A minibinder against an Asgard TSCPD domain-containing protein

The binder covered a two-part surface on this TSCPD domain-containing protein from the Asgard group: the N-terminal strand with its neighbours, and the C-terminal helix beside them.

Target: MTETEYTYNPADGTDTCKISFNFELIEEEGKIIIKQLTIDGEKGCIGHNKSISLLVRDRVIQDLPIEELKEAGCKRASSCSQELAKALELLLKSRNELLE

Starting binder: QRRLSRRLRRRLRRLLRREPPQVVAAVAAAVKAAEAGEGDLGVRTNDPELNRLIDEMERALARARQ

The predicted pose of the binder on its target:
Amino acid sequence: MTETEYTYNPADGTDTCKISFNFELIEEEGKIIIKQLTIDGEKGCIGHNKSISLLVRDRVIQDLPIEELKEAGCKRASSCSQELAKALELLLKSRNELLE
Amino acid sequence: QRRLSRRLRRRLRRLLRREPPQVVAAVAAAVKAAEAGEGDLGVRTNDPELNRLIDEMERALARARQ
């Protein structure tokens, strides 16, 4: 069993909360599962980020509603949900770019 | 933009062929973010050889930044 930890930080200069997404990832039957998500650095949205962490726990990344997360905006140019969607897309898409 | 050398990328690709999907996804995401100038390679695995390569890549990217 391989345990993998990955941290996503929003790009410098992004108008978003200064937060980090810390993923603990495992594999089952070829699928990538979020064993644990921890969101650090958040103020004022602690309940929202806690709810997200609980809802994605033990979920298959490929099954998450990434396109809907992109639509979940707030007053900032990029919401926590939109940054989560970016992190999930990186996890799903970067393999092909690296391995080519 | 800072990029890993072709030698390091080739070594990384060779190691990743034996790794499960979540390891490959996490390392690839971390490399893409780090090459875009977004800080350290934020990834750790249970494979000591891969972790040593990750440390080597981090040092190479840090040198390219300053």
């Amino acid at each position: 069993m391989t345990e993998t930890e990955y941290t996503y930080n929003p790009a410098d200069g992004t108008d978003t909360c200064k937060i980090s997404f810390n993923f603990e990832l495992i594999e089952e039957e070829g699928k990538i599962i979020i064993k644990q998500l921890t969101i650090d650095g958040e103020k004022g949205c602690i309940g929202h980020n806690k709810s997200i962490s609980l809802l994605v726990r033990d979920r298959v990344i490929q099954d998450l509603p990434i396109e809907e997360l992109k639509e979940a905006g707030c007053k900032r140019a990029s919401s926590c949900s939109q940054e989560l969607a970016k992190a999930l897309e990186l996890l799903l898409k970067s393999r092909n770019e690296l391995l080519e | 933009q800072r990029r890993l050398s072709r030698r390091l990328r080739r070594r990384l690709r060779r190691l990743l062929r034996r790794e499960p999907p979540q390891v490959v996804a996490a390392v690839a995401a971390a490399v893409k973010a780090a090459e875009a100038g977004e800080g350290d390679l934020g990834v750790r695995t249970n494979d000591p050889e891969l972790n040593r390569l990750i440390d080597e890549m981090e040092r190479a990217l840090a040198r390219a930044r300053q």

The second helix of the 66-residue binder lay across target Y6, L90 and L91, while a short strand ran alongside target E5 to T7. All structures and outcomes here were predicted by computer, and none was measured. Each round mutated the binder and compared it with the reference, the best design so far, initially the starting sequence.

1. The first round changed R to A at position 9 and V to D at position 23. R9 had grazed target E97 and L98, and V23 target T2 and T4. The binder was predicted to grip far more loosely than the reference and could not be reliably placed. Partly burying an aspartate may have been costly.

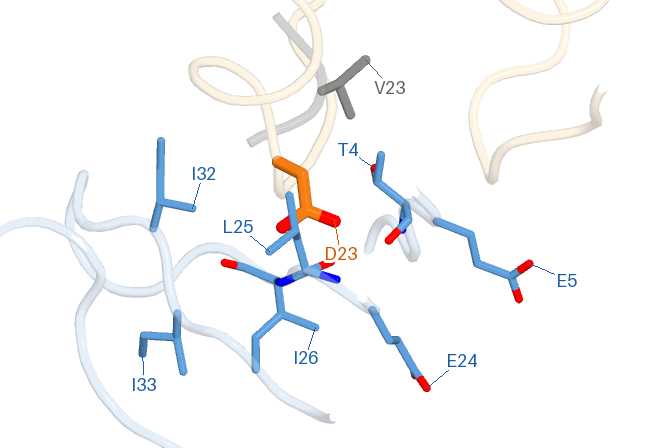
V23D overlaid on the reference pose near target T4, E5 and L25, with the old side chain gray, the new orange and target residues blue. In every panel, a dashed line is a polar contact in that particular model; some don't hold up in repeat predictions, and the text doesn't count them.

2. Next came A to S at position 28, which lay against target S94 and L98, and N to M at position 46, against target T2. The predicted effect was strongly unfavorable, with no dependable placement. A hydroxyl may have been ill-suited to the snug site at 28.

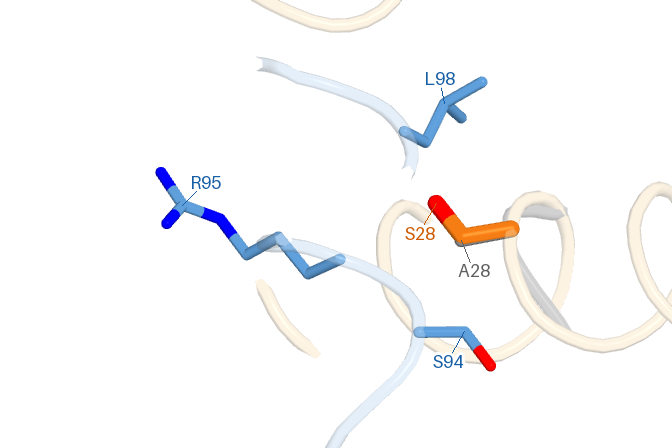
A28S overlaid on the reference pose beside target S94, R95 and L98.

3. This round paired P to A at position 21 with A to W at position 29. P21 had contacted target E27, G30 and I32, and A29 target Y6, L90 and L91. In the modelled complex, the variant was predicted to bind far less favorably, its position uncertain. Tryptophan probably overfilled a space that fitted a methyl group.

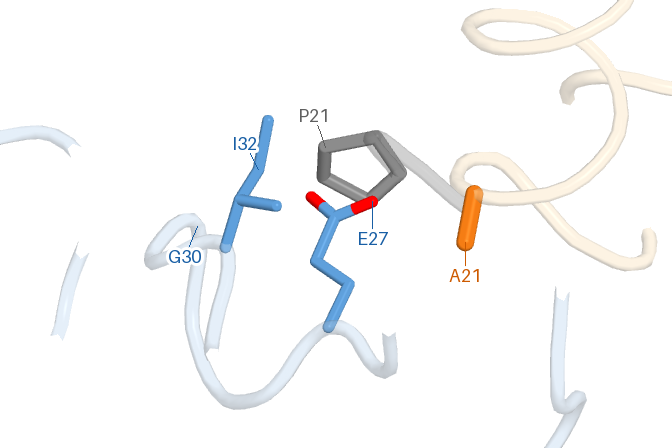
P21A with target E27, G30 and I32.

4. The mutations were L to W at position 16, which brushed target L98, and V to L at position 24, which rested on target R95. The variant showed greatly reduced predicted binding and no credible pose. Either larger side chain could have crowded the target helix.

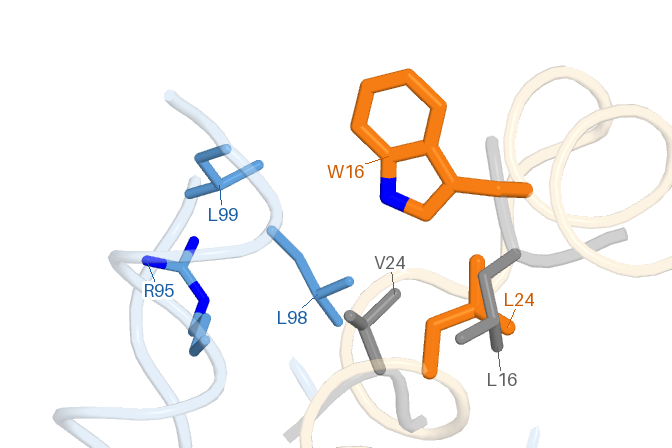
L16W and V24L with target R95, L98 and L99.

5. A to S at position 30, against target Y6, accompanied R to Q at position 44, whose backbone hydrogen-bonded to that of target E5. The computed verdict was detrimental. Q44 kept the backbone bond, but S30 only grazed Y6, and binder N46 lost target T2. Serine may have fitted poorly by the ring, or the positive charge near E5 may have been missed.

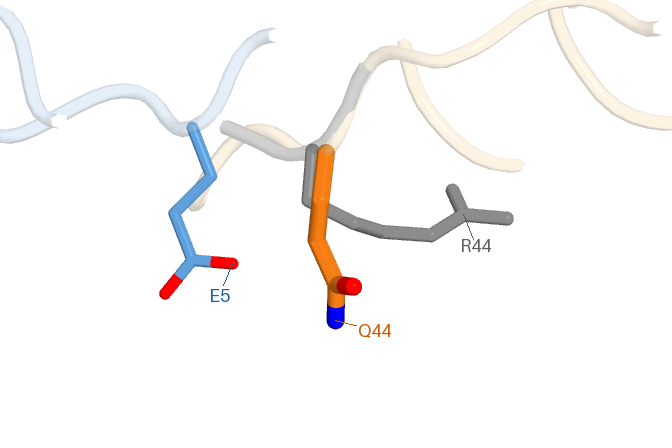
R44Q with target E5.

6. This round tried A to N at position 28, beside target S94 and L98, and N to Y at position 46, beside target T2. In short, binding was predicted to be much worse, with no trustworthy pose. As in round 2, both positions had grown, so neither could be singled out.

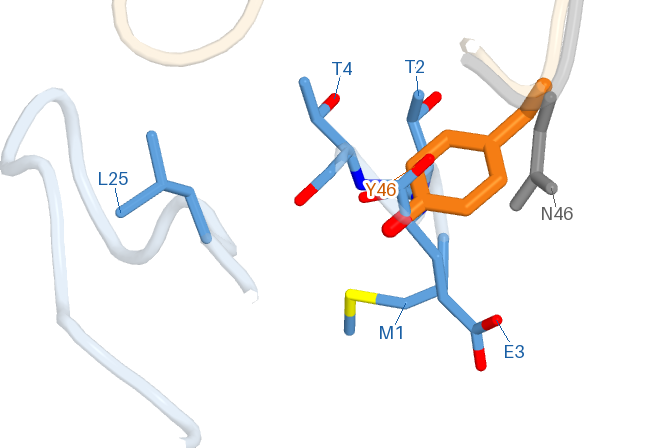
N46Y overlaid on the reference pose near target M1 to T4.

7. R to K at position 9 came with R to Y at position 13. R9 had skimmed target E97 and L98; R13 had hydrogen-bonded to the backbone of target L98 and leaned on L99. The predicted grip was far looser and the placement unresolved. Tyrosine plausibly could not reproduce arginine's flexible reach to the backbone.

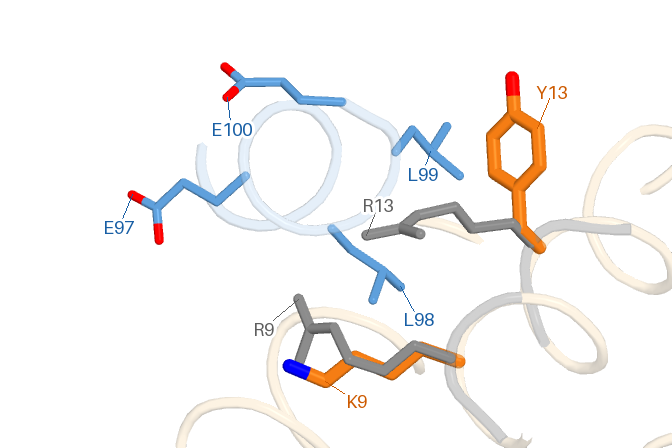
R13Y and R9K overlaid on the reference pose beside target E97 to E100.

8. The binder strand received V to A at position 43, which lightly touched target T4 and E5, and R to K at position 44, backbone-paired with E5. The computed effect was highly unfavorable, leaving no reliable pose. Alanine favors strands less than valine does, which may have weakened the pairing.

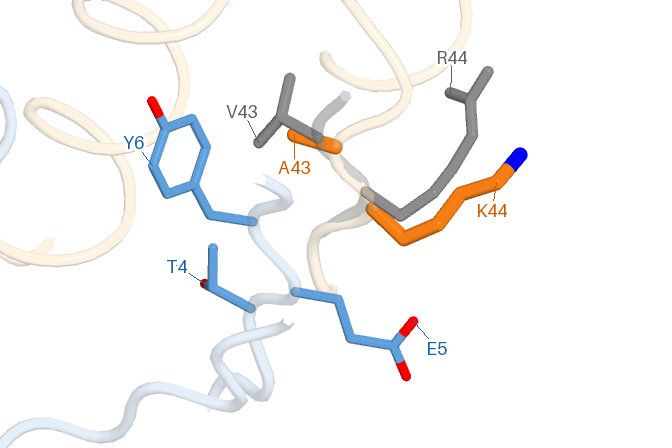
R44K and V43A overlaid on the reference pose beside target T4, E5 and Y6.

9. Two alanines were changed: A to G at position 30, against target Y6, and A to G at position 36, in a loop without steady target contact. This variant was predicted to bind more favorably, and it became the reference. G30 only brushed Y6, but binder V43 now lay against that ring and V23 against target T4, although binder E38 neared the like-charged target D12. Removing the methyl at 30 perhaps let the surfaces settle together, though G36 may have contributed.

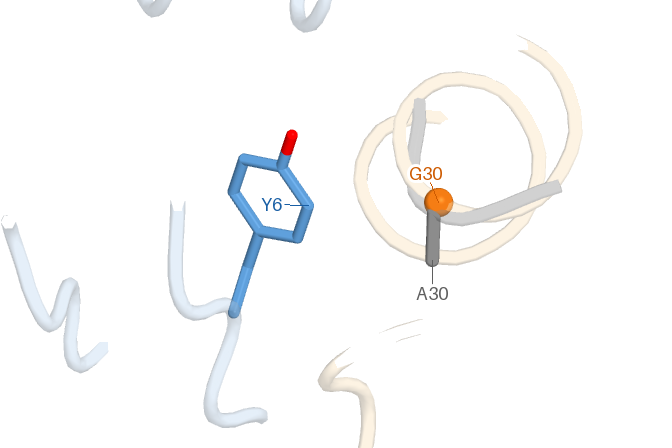
A30G with target Y6.

10. With both glycines retained, the mutations were P to R at position 20, which grazed target T2, and V to W at position 23, against target T4. The variant showed sharply reduced predicted binding and no settled pose. Tryptophan may have been too bulky, or proline may have braced the entry to the helix.

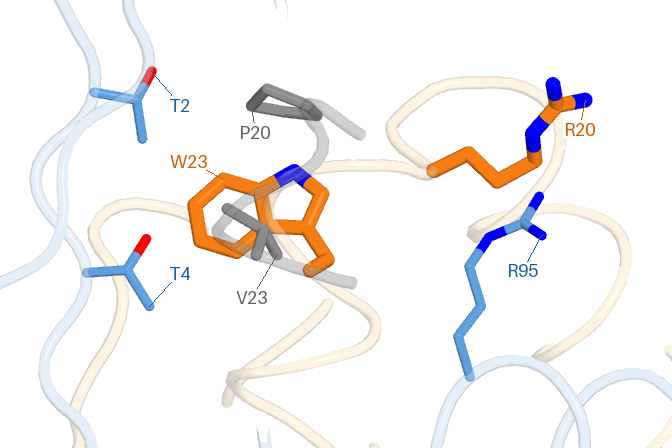
V23W and P20R overlaid on the reference pose near target T2, T4 and R95.

11. L to W at position 12, against target L98, was combined with A to G at position 26, against target Y6. The computed verdict was severely detrimental. W12 found no steady contact, and G26 only skimmed Y6 and L91. Binder R13, V24 and A25 gained contacts on the target helix while V23 and V43 lost theirs on the strand, suggesting a shift away from it.

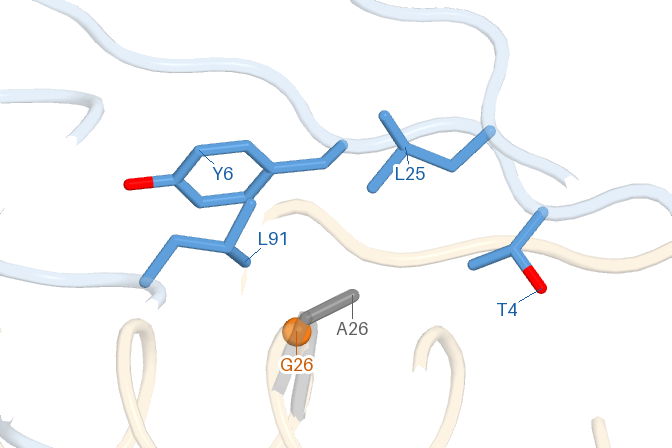
A26G with target T4, Y6, L25 and L91.

12. Next were R to L at position 13 and A to I at position 29. R13 had bonded to the backbone of target L98 and E100 and touched L99; A29 had sat among target Y6, L90 and L91. The prediction, briefly, was much worse binding, with no convincing placement. Leucine's side chain cannot hydrogen-bond, and isoleucine probably crowded the site.

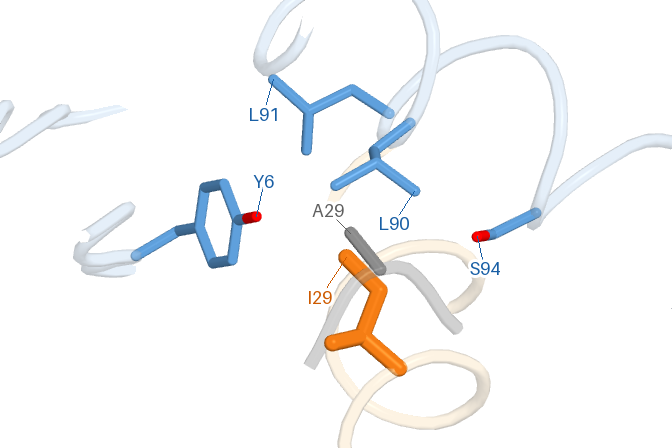
A29I with target Y6, L90, L91 and S94.

13. This round made V to I at position 23, against target T4, and V to Y at position 43, against target Y6. The binder was expected to hold far more loosely, and its pose was indeterminate. There may have been no room for added bulk along the target strand.

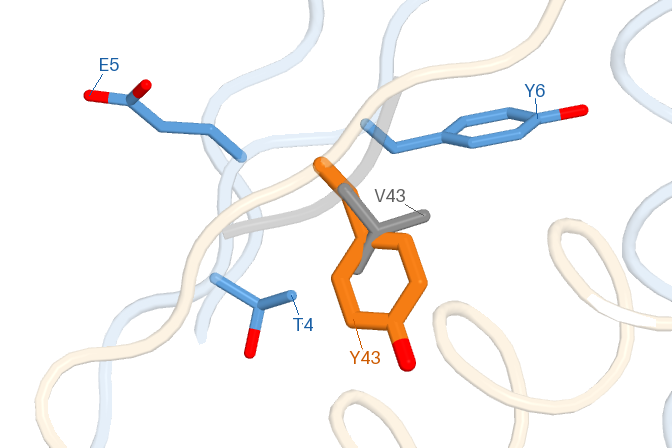
V43Y with target T4, E5 and Y6.

14. Q to Y at position 22 went with A to L at position 25. Q22 had hydrogen-bonded to the backbone of target T2 while nestling against L25, I26, E27 and I32; binder A25 had met target L91. The predicted effect was very unfavorable, without a reliable pose. Losing the amide or crowding L91 could each explain it.

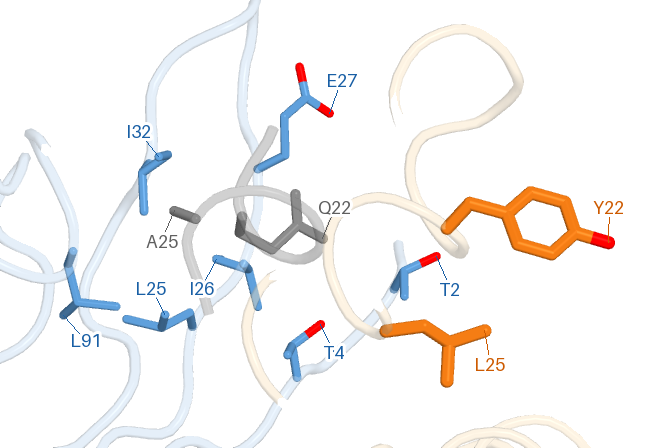
Q22Y and A25L overlaid on the reference pose near target T2, L25, I32 and L91.

15. The mutations were V to I at position 31, which brushed target L98, and A to S at position 34, which had no steady target contact. The variant was computed to bind more favorably and became the reference. I31 now rested on L98, binder A28 traded L98 for target R95, T45 met target T4, and N46 paired backbones with target E3; binder V23 and V43 loosened their contacts. Isoleucine's extra carbon plausibly filled a hydrophobic gap, though it was never tested without S34.

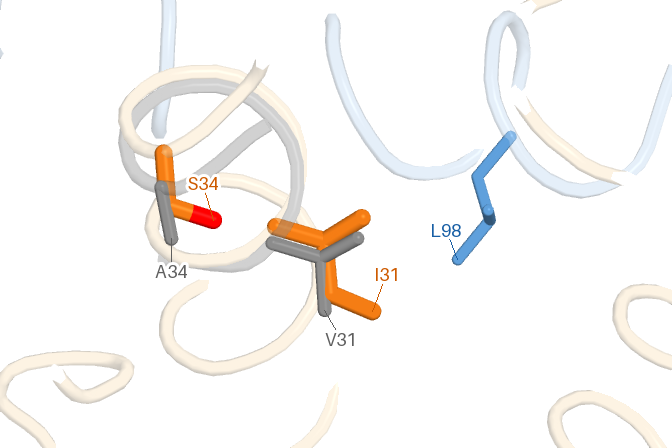
V31I and A34S with target L98.

16. On that background came R to Q at position 9, which grazed target E97, L98 and E100, and N to L at position 46, which hydrogen-bonded to the backbone of target M1 and E3. The variant showed much weaker predicted binding. Q9 made no steady contact, L46 merely lay against target T2, and binder T45 lost target T4. The missing amide and the lost charge near the glutamates were both plausible causes.

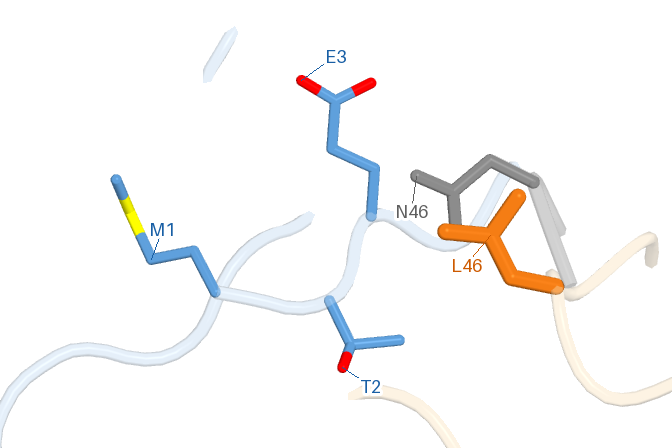
N46L with target M1, T2 and E3.

17. L to F at position 12, which skimmed target L98, joined L to K at position 41, which skimmed target Y6. The predicted verdict was detrimental. K41 lay along Y6 and bonded to the backbone of target N9, while F12 remained marginal. Binder I31 lost its hold on L98, which may have outweighed the gains.

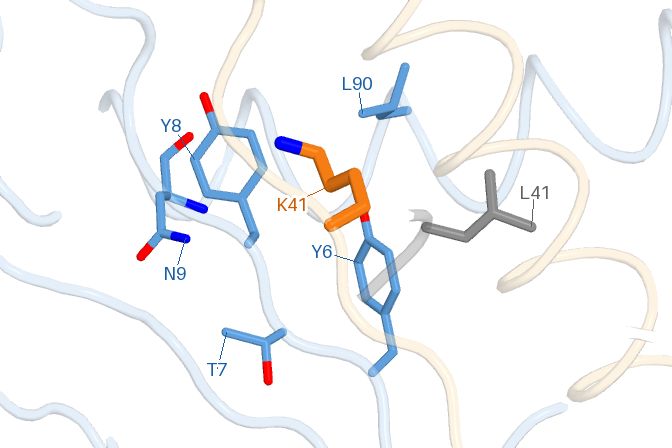
L41K with target Y6 to N9 and L90.

18. A to L at position 29, among target Y6, L90 and L91, was paired with V to P at position 43, which lightly touched target T4 to Y6. In sum, far worse binding was predicted, with no dependable pose. Leucine probably overfilled the site, and proline may have distorted the binder strand.

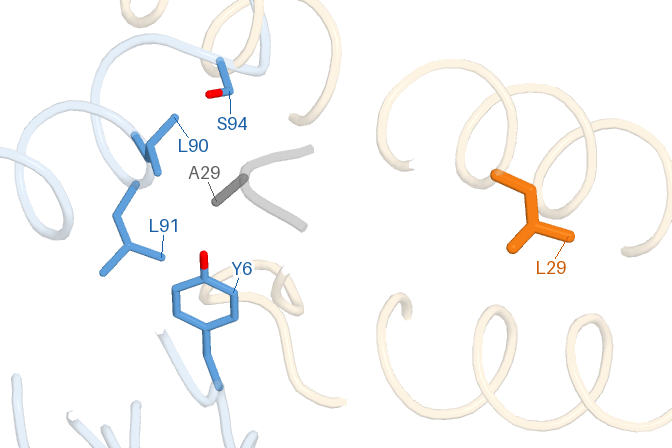
A29L overlaid on the reference pose among target Y6, L90, L91 and S94.

19. This round made R to E at position 9, which grazed target E97, L98 and E100, and L to Y at position 50, which grazed target T2. The predicted grip was much looser and the pose uncertain. Charge repulsion was possible, but lysine had also fared badly at 9, always alongside another mutation, so charge was not established as the cause.

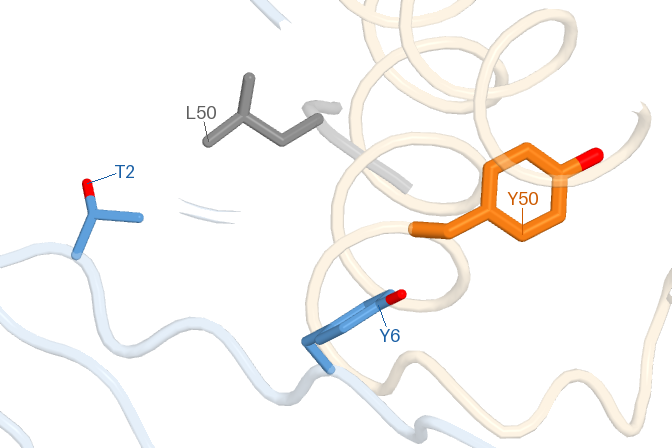
L50Y overlaid on the reference pose near target T2 and Y6.

The best design came from round 15 and carried A to G at positions 30 and 36, V to I at 31 and A to S at 34. It was predicted to bind far better than the start, with a confidently modelled interface.

Final binder: QRRLSRRLRRRLRRLLRREPPQVVAAVAAGIKASEGGEGDLGVRTNDPELNRLIDEMERALARARQ

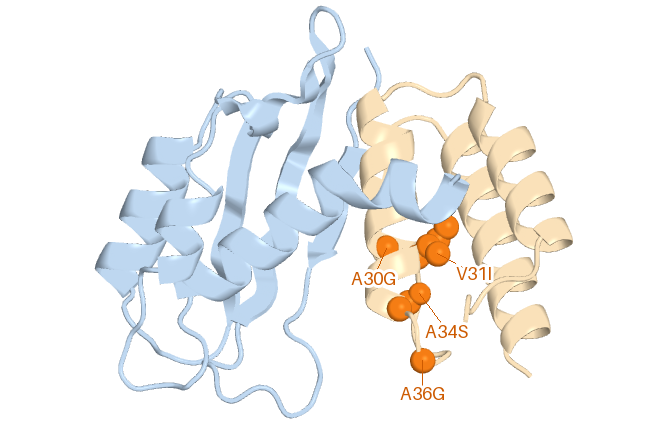
The final complex, with the target pale blue, the binder pale orange and mutated side chains as orange spheres.

Because mutations came in pairs, single-position preferences remained inferences. The predictions favored small residues in the binder's central helix: alanines at 25, 26, 28 and 29 against target Y6, L90, L91, S94 and R95, and glycine at 30. Moderately sized hydrophobic residues flanked them, with V24 on target R95, I31 on target L98 and P21 on target I32.

Around that core, the predictions favored keeping polar anchors: binder Q22 to the backbone of target T2, N46 to that of M1 and E3, R13 to the end of the target helix, and K32 in a salt bridge with target E97. Binder G42 and R44 paired backbones with target T7 and E5, supported by T45 against T4. The predictions argued against adding bulk at 25, 28 or 29, introducing aromatic residues at the rim, and replacing R9, V23, V43 or the anchors.